# Tuning a nanobody against a ribosome quality control protein

Our target is the ribosome-associated protein quality control protein P2 RNA-binding domain-containing protein from Heliobacteriaceae.

Target sequence: MVSFLIEMTKGRGKFLEHVAEDMREPLGRLIDQAELCQRSGKVQYSNFLEPFLFEKASQLLQGYSALYFYLDGGYEEAERKRFILYPYEYDKADNNLQWLKGELAKGHGKVKHRDYLGSLLGIGIGREKIGDLKITEKGCAVVVDATLAPYIESHWREVNKYGIEVSAISVGEIPPFLEEGKIRSITVSSLRTDAIIAAVWSLSRSKAAELVQKGLLRVNGRETSRIDFVIEDQDLLSLRGYGRARVQEITGTTKKGRISLKIWQPVEL

Starting nanobody: QVQLVESGGGLVQAEGSLRLSCLVSGDSFDYNQMGWYRQAPGKQREFVARIVGDGPANYADSVRGRFTISKDNSKKTLYLQMGSLQPEDTAVYYCRLLAPGSYWGQGTQVTVSS

The predicted pose of the binder on its target:
């Protein structure tokens, strides 16, 4: 759109004044990468982004007339994804993603997602370079920027004092993920965060509100402290200390005027 | 596996209208760019229109003001509303999804008679 392009040419700072504070740095970096892609003619790879950024980022990138892009997180149901930006219309660019498999000889039943992620961060890899990390029977599988894969293979040697063997694998070699889930039906009085959180984790409305206000809830990866924020279909919920859930489907309204939903939650691991 | 299936082409008189549809299978529909392209006999395939989400659309100059691209996310369908059709709009029209696979449909014929 011409007006959108005019805003982009008026300067990075003026565009960013109109977006939420927590979007400004990631979108600013994306603007810089889009302009570099056009100026240099070379493919650019964004950091892995959380889902709350995808819509606004896609709309922003669409404003560049000779810029092409796609989102990729390494598999169909990926939560964290990167943008691949490229300057040519008819061919696509490679995604520059690498799956790594990490296996423990022992202790894998006691090692949790946060432990794997923490140890990976501990060897100096930024979270923004790491896609989804999934628990497997013998350890984990993780998507990373491919340029970092050799460093990770060489330096990621232990998790919680257990040895980990790291290897690069192809998509066809990805082991099954252990995060199995169960879909259950709930009803709520409204789609507000406090109502949804209370129903999902069997809390009082006041306790749910307290946890949300303390900043323990993330919606699509974004910290959310408003108790009246409206939850939408397909939203990913993470409540520290309680777990994760996805709004699988908002199925309708009951005869009593309550809202019916299907919620996906992981089963105990 | 992503598949794109175009429909809605046909024969129409000059100054007439047609609406093309592109049904998309797969999960990459919402945040990736989609577009319409066309190829007249003996010519190279050319850009017509492109959109992402409910954001701004881009149009080729030759169709701006006459064609409208849109999406219906619930139906996984991309549309091209074509108005004020002229004989030079005669072509095979292709749907495209810019996703990890870079997918094209098989095309639908539009023929505009005088």
């Amino acid at each position: 759109m011409v007006s959108f392009l005019i805003e982009m040419t008026k300067g990075r700072g003026k565009f960013l004044e109109h977006v939420a504070e927590d979007m400004r740095e990631p979108l600013g970096r994306l603007i810089d990468q889009a302009e570099l892609c056009q100026r240099s003619g070379k493919v650019q790879y964004s950091n892995f982004l959380e889902p709350f950024l995808f819509e606004k980022a896609s709309q922003l990138l669409q404003g560049y007339s000779a810029l092409y892009f796609y989102l990729d997180g390494g598999y169909e149901e990926a939560e964290r994804k990167r943008f691949i930006l490229y300057p040519y219309e008819y061919d696509k660019a490679d995604n520059n993603l690498q799956w790594l498999k990490g296996e423990l000889a022992k202790g894998h039943g006691k090692v949790k997602h946060r432990d794997y992620l923490g140890s990976l961060l501990g060897i100096g890899i930024g979270r923004e370079k790491i896609g989804d990390l999934k628990i497997t029977e013998k350890g984990c599988a993780v998507v990373v920027d491919a340029t970092l894969a050799p460093y990770i293979e060489s330096h990621w040697r232990e998790v919680n004092k257990y040895g980990i063997e790291v290897s690069a694998i192809s998509v066809g070699e990805i082991p099954p993920f252990l995060e199995e889930g169960k879909i259950r039906s709930i009803t709520v009085s409204s789609l507000r965060t406090d109502a949804i959180i209370a129903a999902v984790w069997s809390l009082s409305r006041s306790k749910a509100a307290e946890l949300v206000q303390k900043g323990l809830l993330r919606v699509n990866g974004r910290e959310t402290s408003r108790i009246d924020f409206v939850i939408e279909d397909q939203d990913l919920l993470s409540l520290r200390g309680y777990g994760r859930a996805r709004v699988q489907e908002i199925t309708g309204t009951t005869k009593k005027g309550r809202i019916s939903l299907k919620i996906w939650q992981p089963v105990e691991l | 596996q992503v598949q794109l299936v175009e429909s809605g082409g046909g024969l129409v008189q000059a100054e007439g209208s047609l609406r093309l549809s592109c049904l998309v299978s797969g999960d990459s529909f919402d945040y990736n760019q989609m577009g319409w392209y066309r190829q007249a006999p003996g010519k190279q395939r050319e850009f017509v229109a492109r959109i992402v989400g409910d954001g701004p659309a881009n149009y080729a100059d030759s169709v701006r003001g006459r064609f409208t691209i849109s999406k219906d996310n619930s139906k996984k369908t991309l549309y091209l509303q074509m108005g004020s059709l002229q004989p030079e709009d005669t072509a095979v029209y292709y749907c495209r999804l810019l996703a990890p696979g870079s997918y094209w449909g098989q095309g639908t014929q539009v023929t505009v008679s005088s």

Let's look at the site. The target offers a helix carrying F54, E55, S58 and Q62, a strand from Y68 to D72, and a loop stretch from E89 to N95. The nanobody's CDR1 spans helix and strand, CDR2 meets the helix, and CDR3 and the framework reach the strand and loop.

Numbering is sequential along each chain, with no antibody scheme. Every structure and verdict here comes from computation, not measurement. Each mutant is built on the current lead, initially the starting nanobody, and compared with it.

## 1. D27N and Y31S

We begin in CDR1. D27 sits against the target's similarly charged E76. Y31 rests on target F54, E55 and L71, with a backbone hydrogen bond to S58.

Predicted affinity is far lower, so we keep the starting design. The mutant has no reliable placement. Losing the ring probably costs more than removing the charge repays, though we can't separate the two.

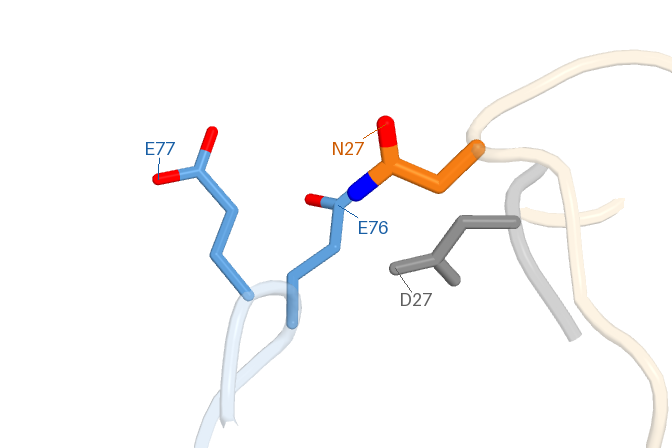
D27N overlaid on the lead's pose near target E76 and E77, with the old side chain gray, the new one orange and target residues blue. In every panel, a dashed line is a polar contact in that particular model; only those that persist from model to model count as bonds in the text.

## 2. P100G

In CDR3, P100 lies against target Y70 and D72 and makes a backbone hydrogen bond to K92.

Glycine is expected to hurt, and the lead stays. The binding geometry becomes uncertain, plausibly because glycine leaves nothing to cover Y70 and loosens the loop.

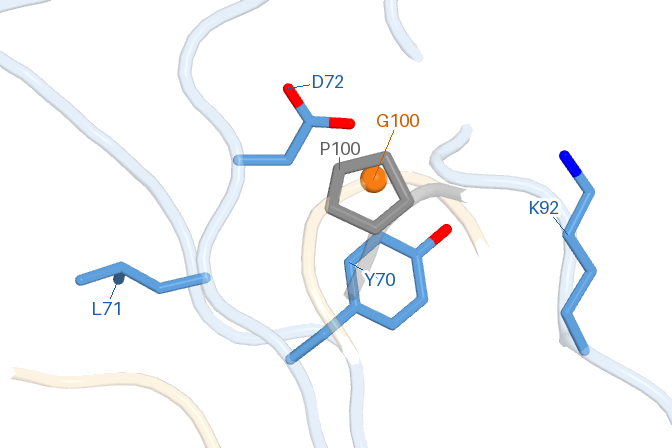
P100G with target Y70, L71, D72 and K92.

## 3. R96K

Also in CDR3, R96 hydrogen-bonds to the backbone of target E89.

Lysine is predicted to improve binding, and this mutant becomes the current lead. K96 forms salt bridges with target E89 and D91, while the nanobody's S102 gains a hydrogen bond to the D91 backbone. The charge is unchanged, so the shorter side chain presumably positions it better between the acids.

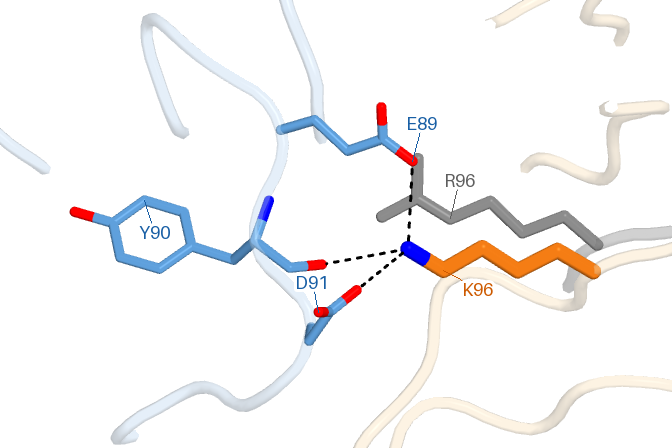
R96K with target E89, Y90 and D91.

## 4. Y31F and I51T

Y31, remember, covers target F54, E55 and L71. I51, in CDR2, only grazes target Q62.

Predicted affinity is higher, and we carry both mutations forward. F31 preserves the tyrosine's contacts, and T51 remains peripheral. Nearby, the nanobody's N58 gains a hydrogen bond to Q62 as P56 loses one. A ring without a hydroxyl may suit this largely hydrophobic patch, but neither mutation can claim the credit alone.

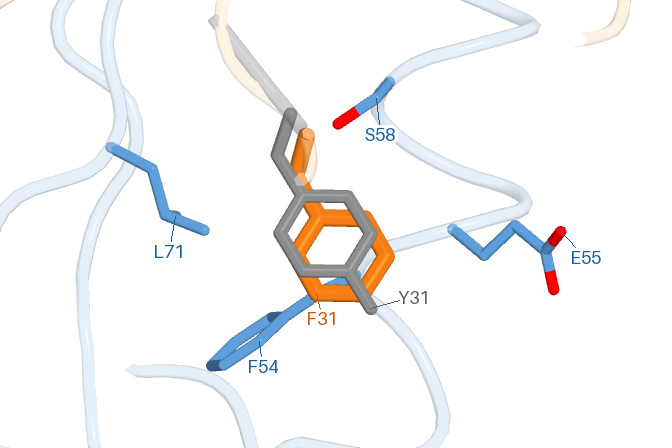
Y31F with target F54, E55, S58 and L71.

## 5. Q33H and P56I

Q33, in CDR1, hydrogen-bonds to target Q62 and the backbone of L67 and F69, and leans on F69. P56, in CDR2, touches target Q62 and G63.

This pair is predicted to impair binding severely, and we leave it behind. No dependable complex emerges. Histidine may be unable to reproduce glutamine's hydrogen bonds, and removing proline may also reshape CDR2.

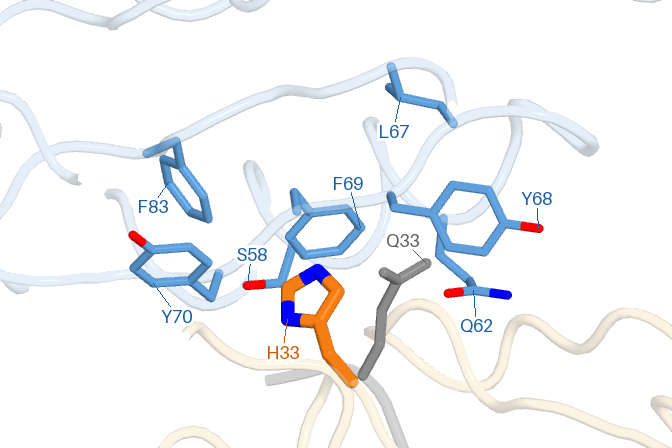
Q33H overlaid on the lead's pose, with target Q62, L67, Y68 and F69.

## 6. D27L and P56V

We return to D27, beside the target's acidic E76, and P56, against its Q62 and G63.

Together these mutations are expected to hurt, so the lead is unchanged. L27 contacts E76 without the repulsion, while V56 keeps Q62 but loses G63. These contacts don't clearly explain the decline, although proline may help hold the loop's shape.

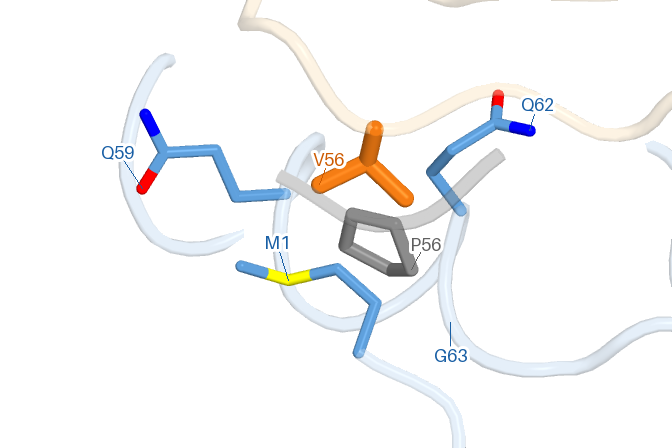
P56V with target Q59, Q62 and G63.

## 7. N32F and V52S

N32, in CDR1, hydrogen-bonds to the backbone of target L71. V52, in CDR2, nestles against target S58, Q62 and F69.

Predicted affinity falls sharply, and neither mutation is kept. The mutant can't be placed with confidence. Phenylalanine's side chain cannot supply that hydrogen bond, and serine offers less nonpolar surface than valine. Either could be responsible.

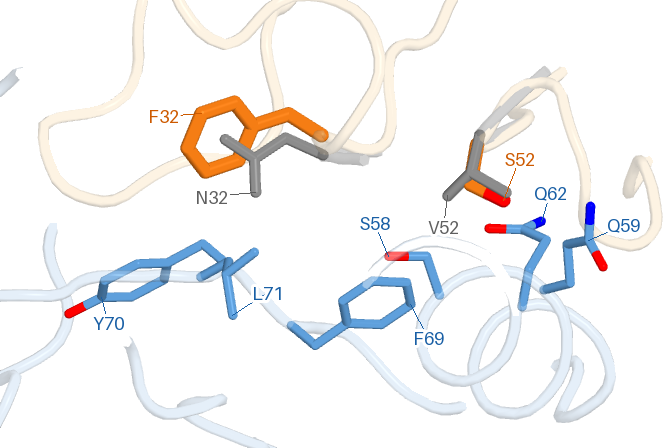
N32F and V52S overlaid on the lead's pose, with target S58, Q62, F69 and L71.

## 8. N32G

Now N32, the partner of the target's L71 backbone, changes alone.

Glycine is expected to hurt badly, and the lead stands. Again there is no trustworthy pose, but this time we can blame one position. Asparagine's bond to the strand probably anchors CDR1, which would fit the phenylalanine result too.

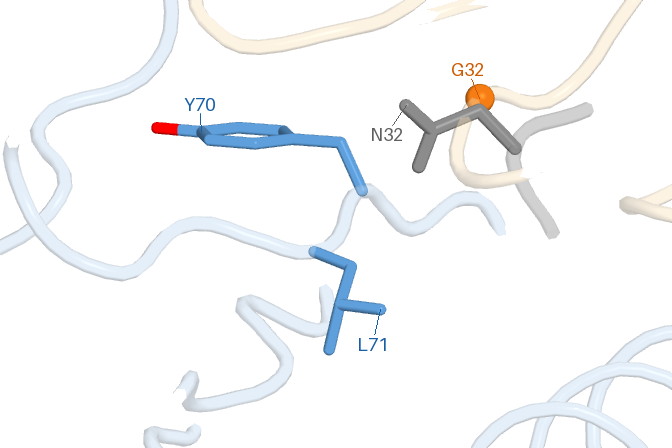
N32G overlaid on the lead's pose, with target Y70 and L71.

## 9. L98N and P100V

Back in CDR3, L98 rests on target Y68, and P100 on Y70 and D72.

The pair is predicted to improve binding and gives us a new lead. N98 merely brushes target Y68, F69, Y70 and Y86, while the nanobody's Q33 now contacts Y68. V100 sits against target Y70 and N95. Unlike glycine, valine offers a nonpolar surface there, which may help, though its contribution isn't isolated.

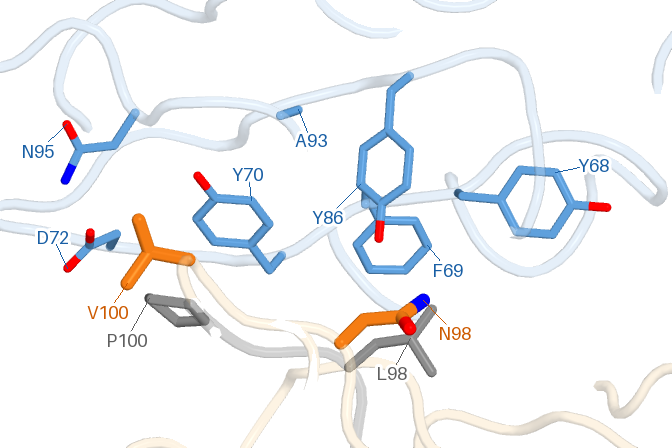
L98N and P100V with target Y68, Y70, Y86 and N95.

## 10. T51H

T51 has only marginal contact with target Q62.

With histidine, predicted affinity is lower, so threonine stays. H51 is just as peripheral, but the nanobody's Q33 loses its contact with target Y68. The effect is probably indirect, perhaps from a bulky ring disturbing its neighbors.

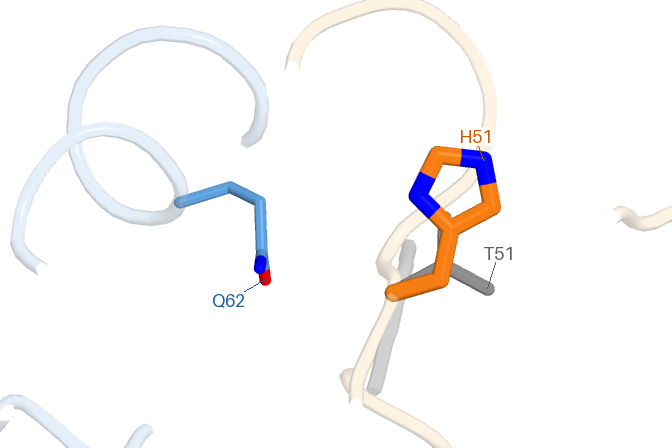
T51H with target Q62.

## 11. T51S and N58Y

In CDR2, T51 skims target Q62, and N58 hydrogen-bonds to it.

Predicted binding is about the same, and we keep the current lead. S51 remains marginal. Y58 hydrogen-bonds to the backbone of target Q62 and G63 and lies against Q62 and S65. The nanobody's P56 gains a backbone bond to Q62 while R50 loses one, so the changes may simply balance.

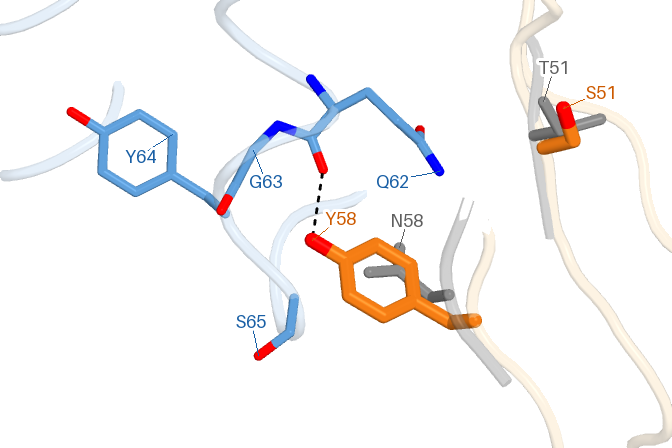
T51S and N58Y with target Q62, G63, Y64 and S65.

## 12. A57Y and N58H

A57 hardly reaches target Q62, the hydrogen-bond partner of its neighbor N58.

This mutant is expected to make little difference and isn't adopted. Y57 finds no stable contact. H58 bonds to Q62's side chain and backbone and touches target S65, and the nanobody's R50 gains a salt bridge to target E89. Why these additions bring no predicted benefit is unclear.

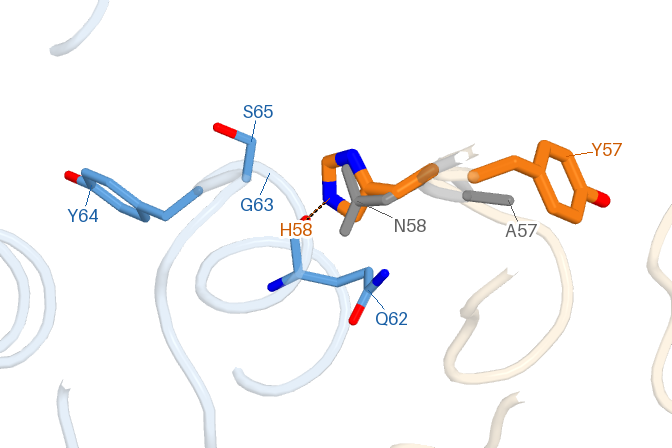
A57Y and N58H with target Q62, G63, Y64 and S65.

## 13. D27G and R50T

D27 still faces target E76. R50, in CDR2, makes a backbone hydrogen bond to target Q62, bonds to the S65 backbone and lies along Y68.

Predicted affinity is essentially unchanged, as is our lead. G27 largely withdraws from E76. T50 gives up S65 and Y68 but adds hydrogen bonding to Q62. Either both original side chains are dispensable, or their effects cancel.

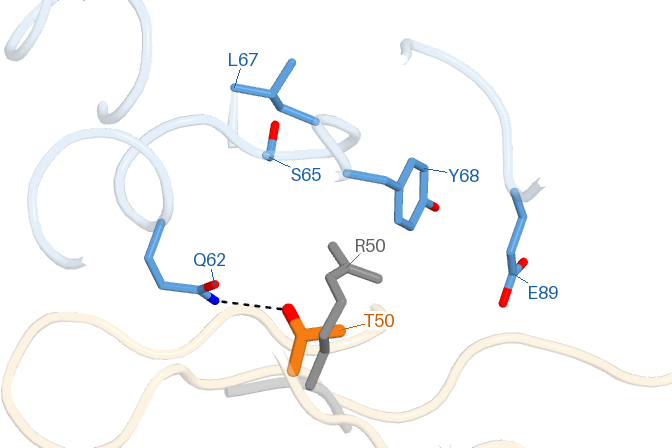
R50T with target Q62, S65, Y68 and E89.

## 14. N58Y and V100F

Here N58 starts out bonded to target Q62, and V100 against target Y70 and N95.

We see no real shift in predicted binding, so neither mutation goes forward. Y58 repeats its earlier contacts, and F100 keeps Y70 and N95 while adding target D94. Position 100 apparently has room for a ring, with no evident reward for it.

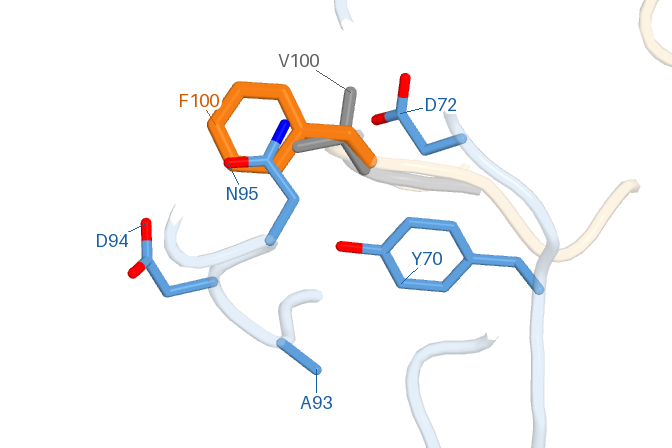
V100F with target Y70, D94 and N95.

## 15. N98V and S102K

In CDR3, N98 lightly touches target Y68, F69, Y70 and Y86, and S102 grazes target D91.

These mutations are predicted to impair binding greatly and are dropped. No convincing pose remains, and such light contacts don't explain why. Branched valine might distort the loop, or lysine might be repelled by target K92.

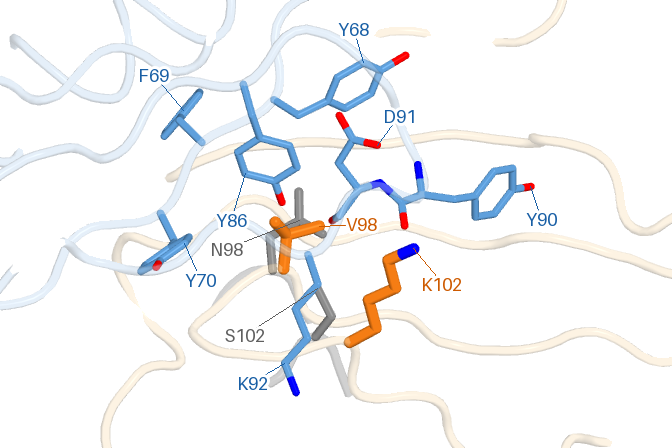
N98V and S102K overlaid on the lead's pose, with target Y68, Y70, D91 and K92.

## What this target wants

The best design is mutant 9, carrying Y31F, I51T, R96K, L98N and P100V. Its predicted affinity is far higher than the starting nanobody's, and its interface is modelled with confidence.

Final nanobody: QVQLVESGGGLVQAEGSLRLSCLVSGDSFDFNQMGWYRQAPGKQREFVARTVGDGPANYADSVRGRFTISKDNSKKTLYLQMGSLQPEDTAVYYCKLNAVGSYWGQGTQVTVSS

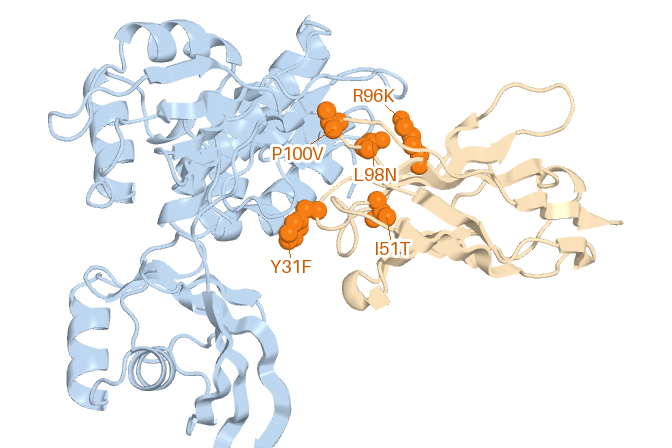
The final complex, with the target pale blue, the nanobody pale orange and side chains that differ from the start as orange spheres.

So what do the predictions favor? In CDR1, they favor an aromatic ring at 31 over target F54 and L71, with N32 and Q33 hydrogen-bonding to the strand's backbone. The evidence is most direct for N32.

In CDR2, they favor keeping V52 and P56 against the helix, though both were changed only in pairs. Position 58 accepts several hydrogen-bond partners for target Q62. In CDR3, they favor lysine at 96 near the target's acidic loop and a nonpolar side chain at 100 against Y70, with valine there accompanied by N98.

They argue against glycine at 32 or 100, histidine at 51, and N98V combined with S102K. Finally, no mutant that removes the charge at 27 or enlarges residue 58 improves predicted binding, so a better-looking set of contacts is not enough.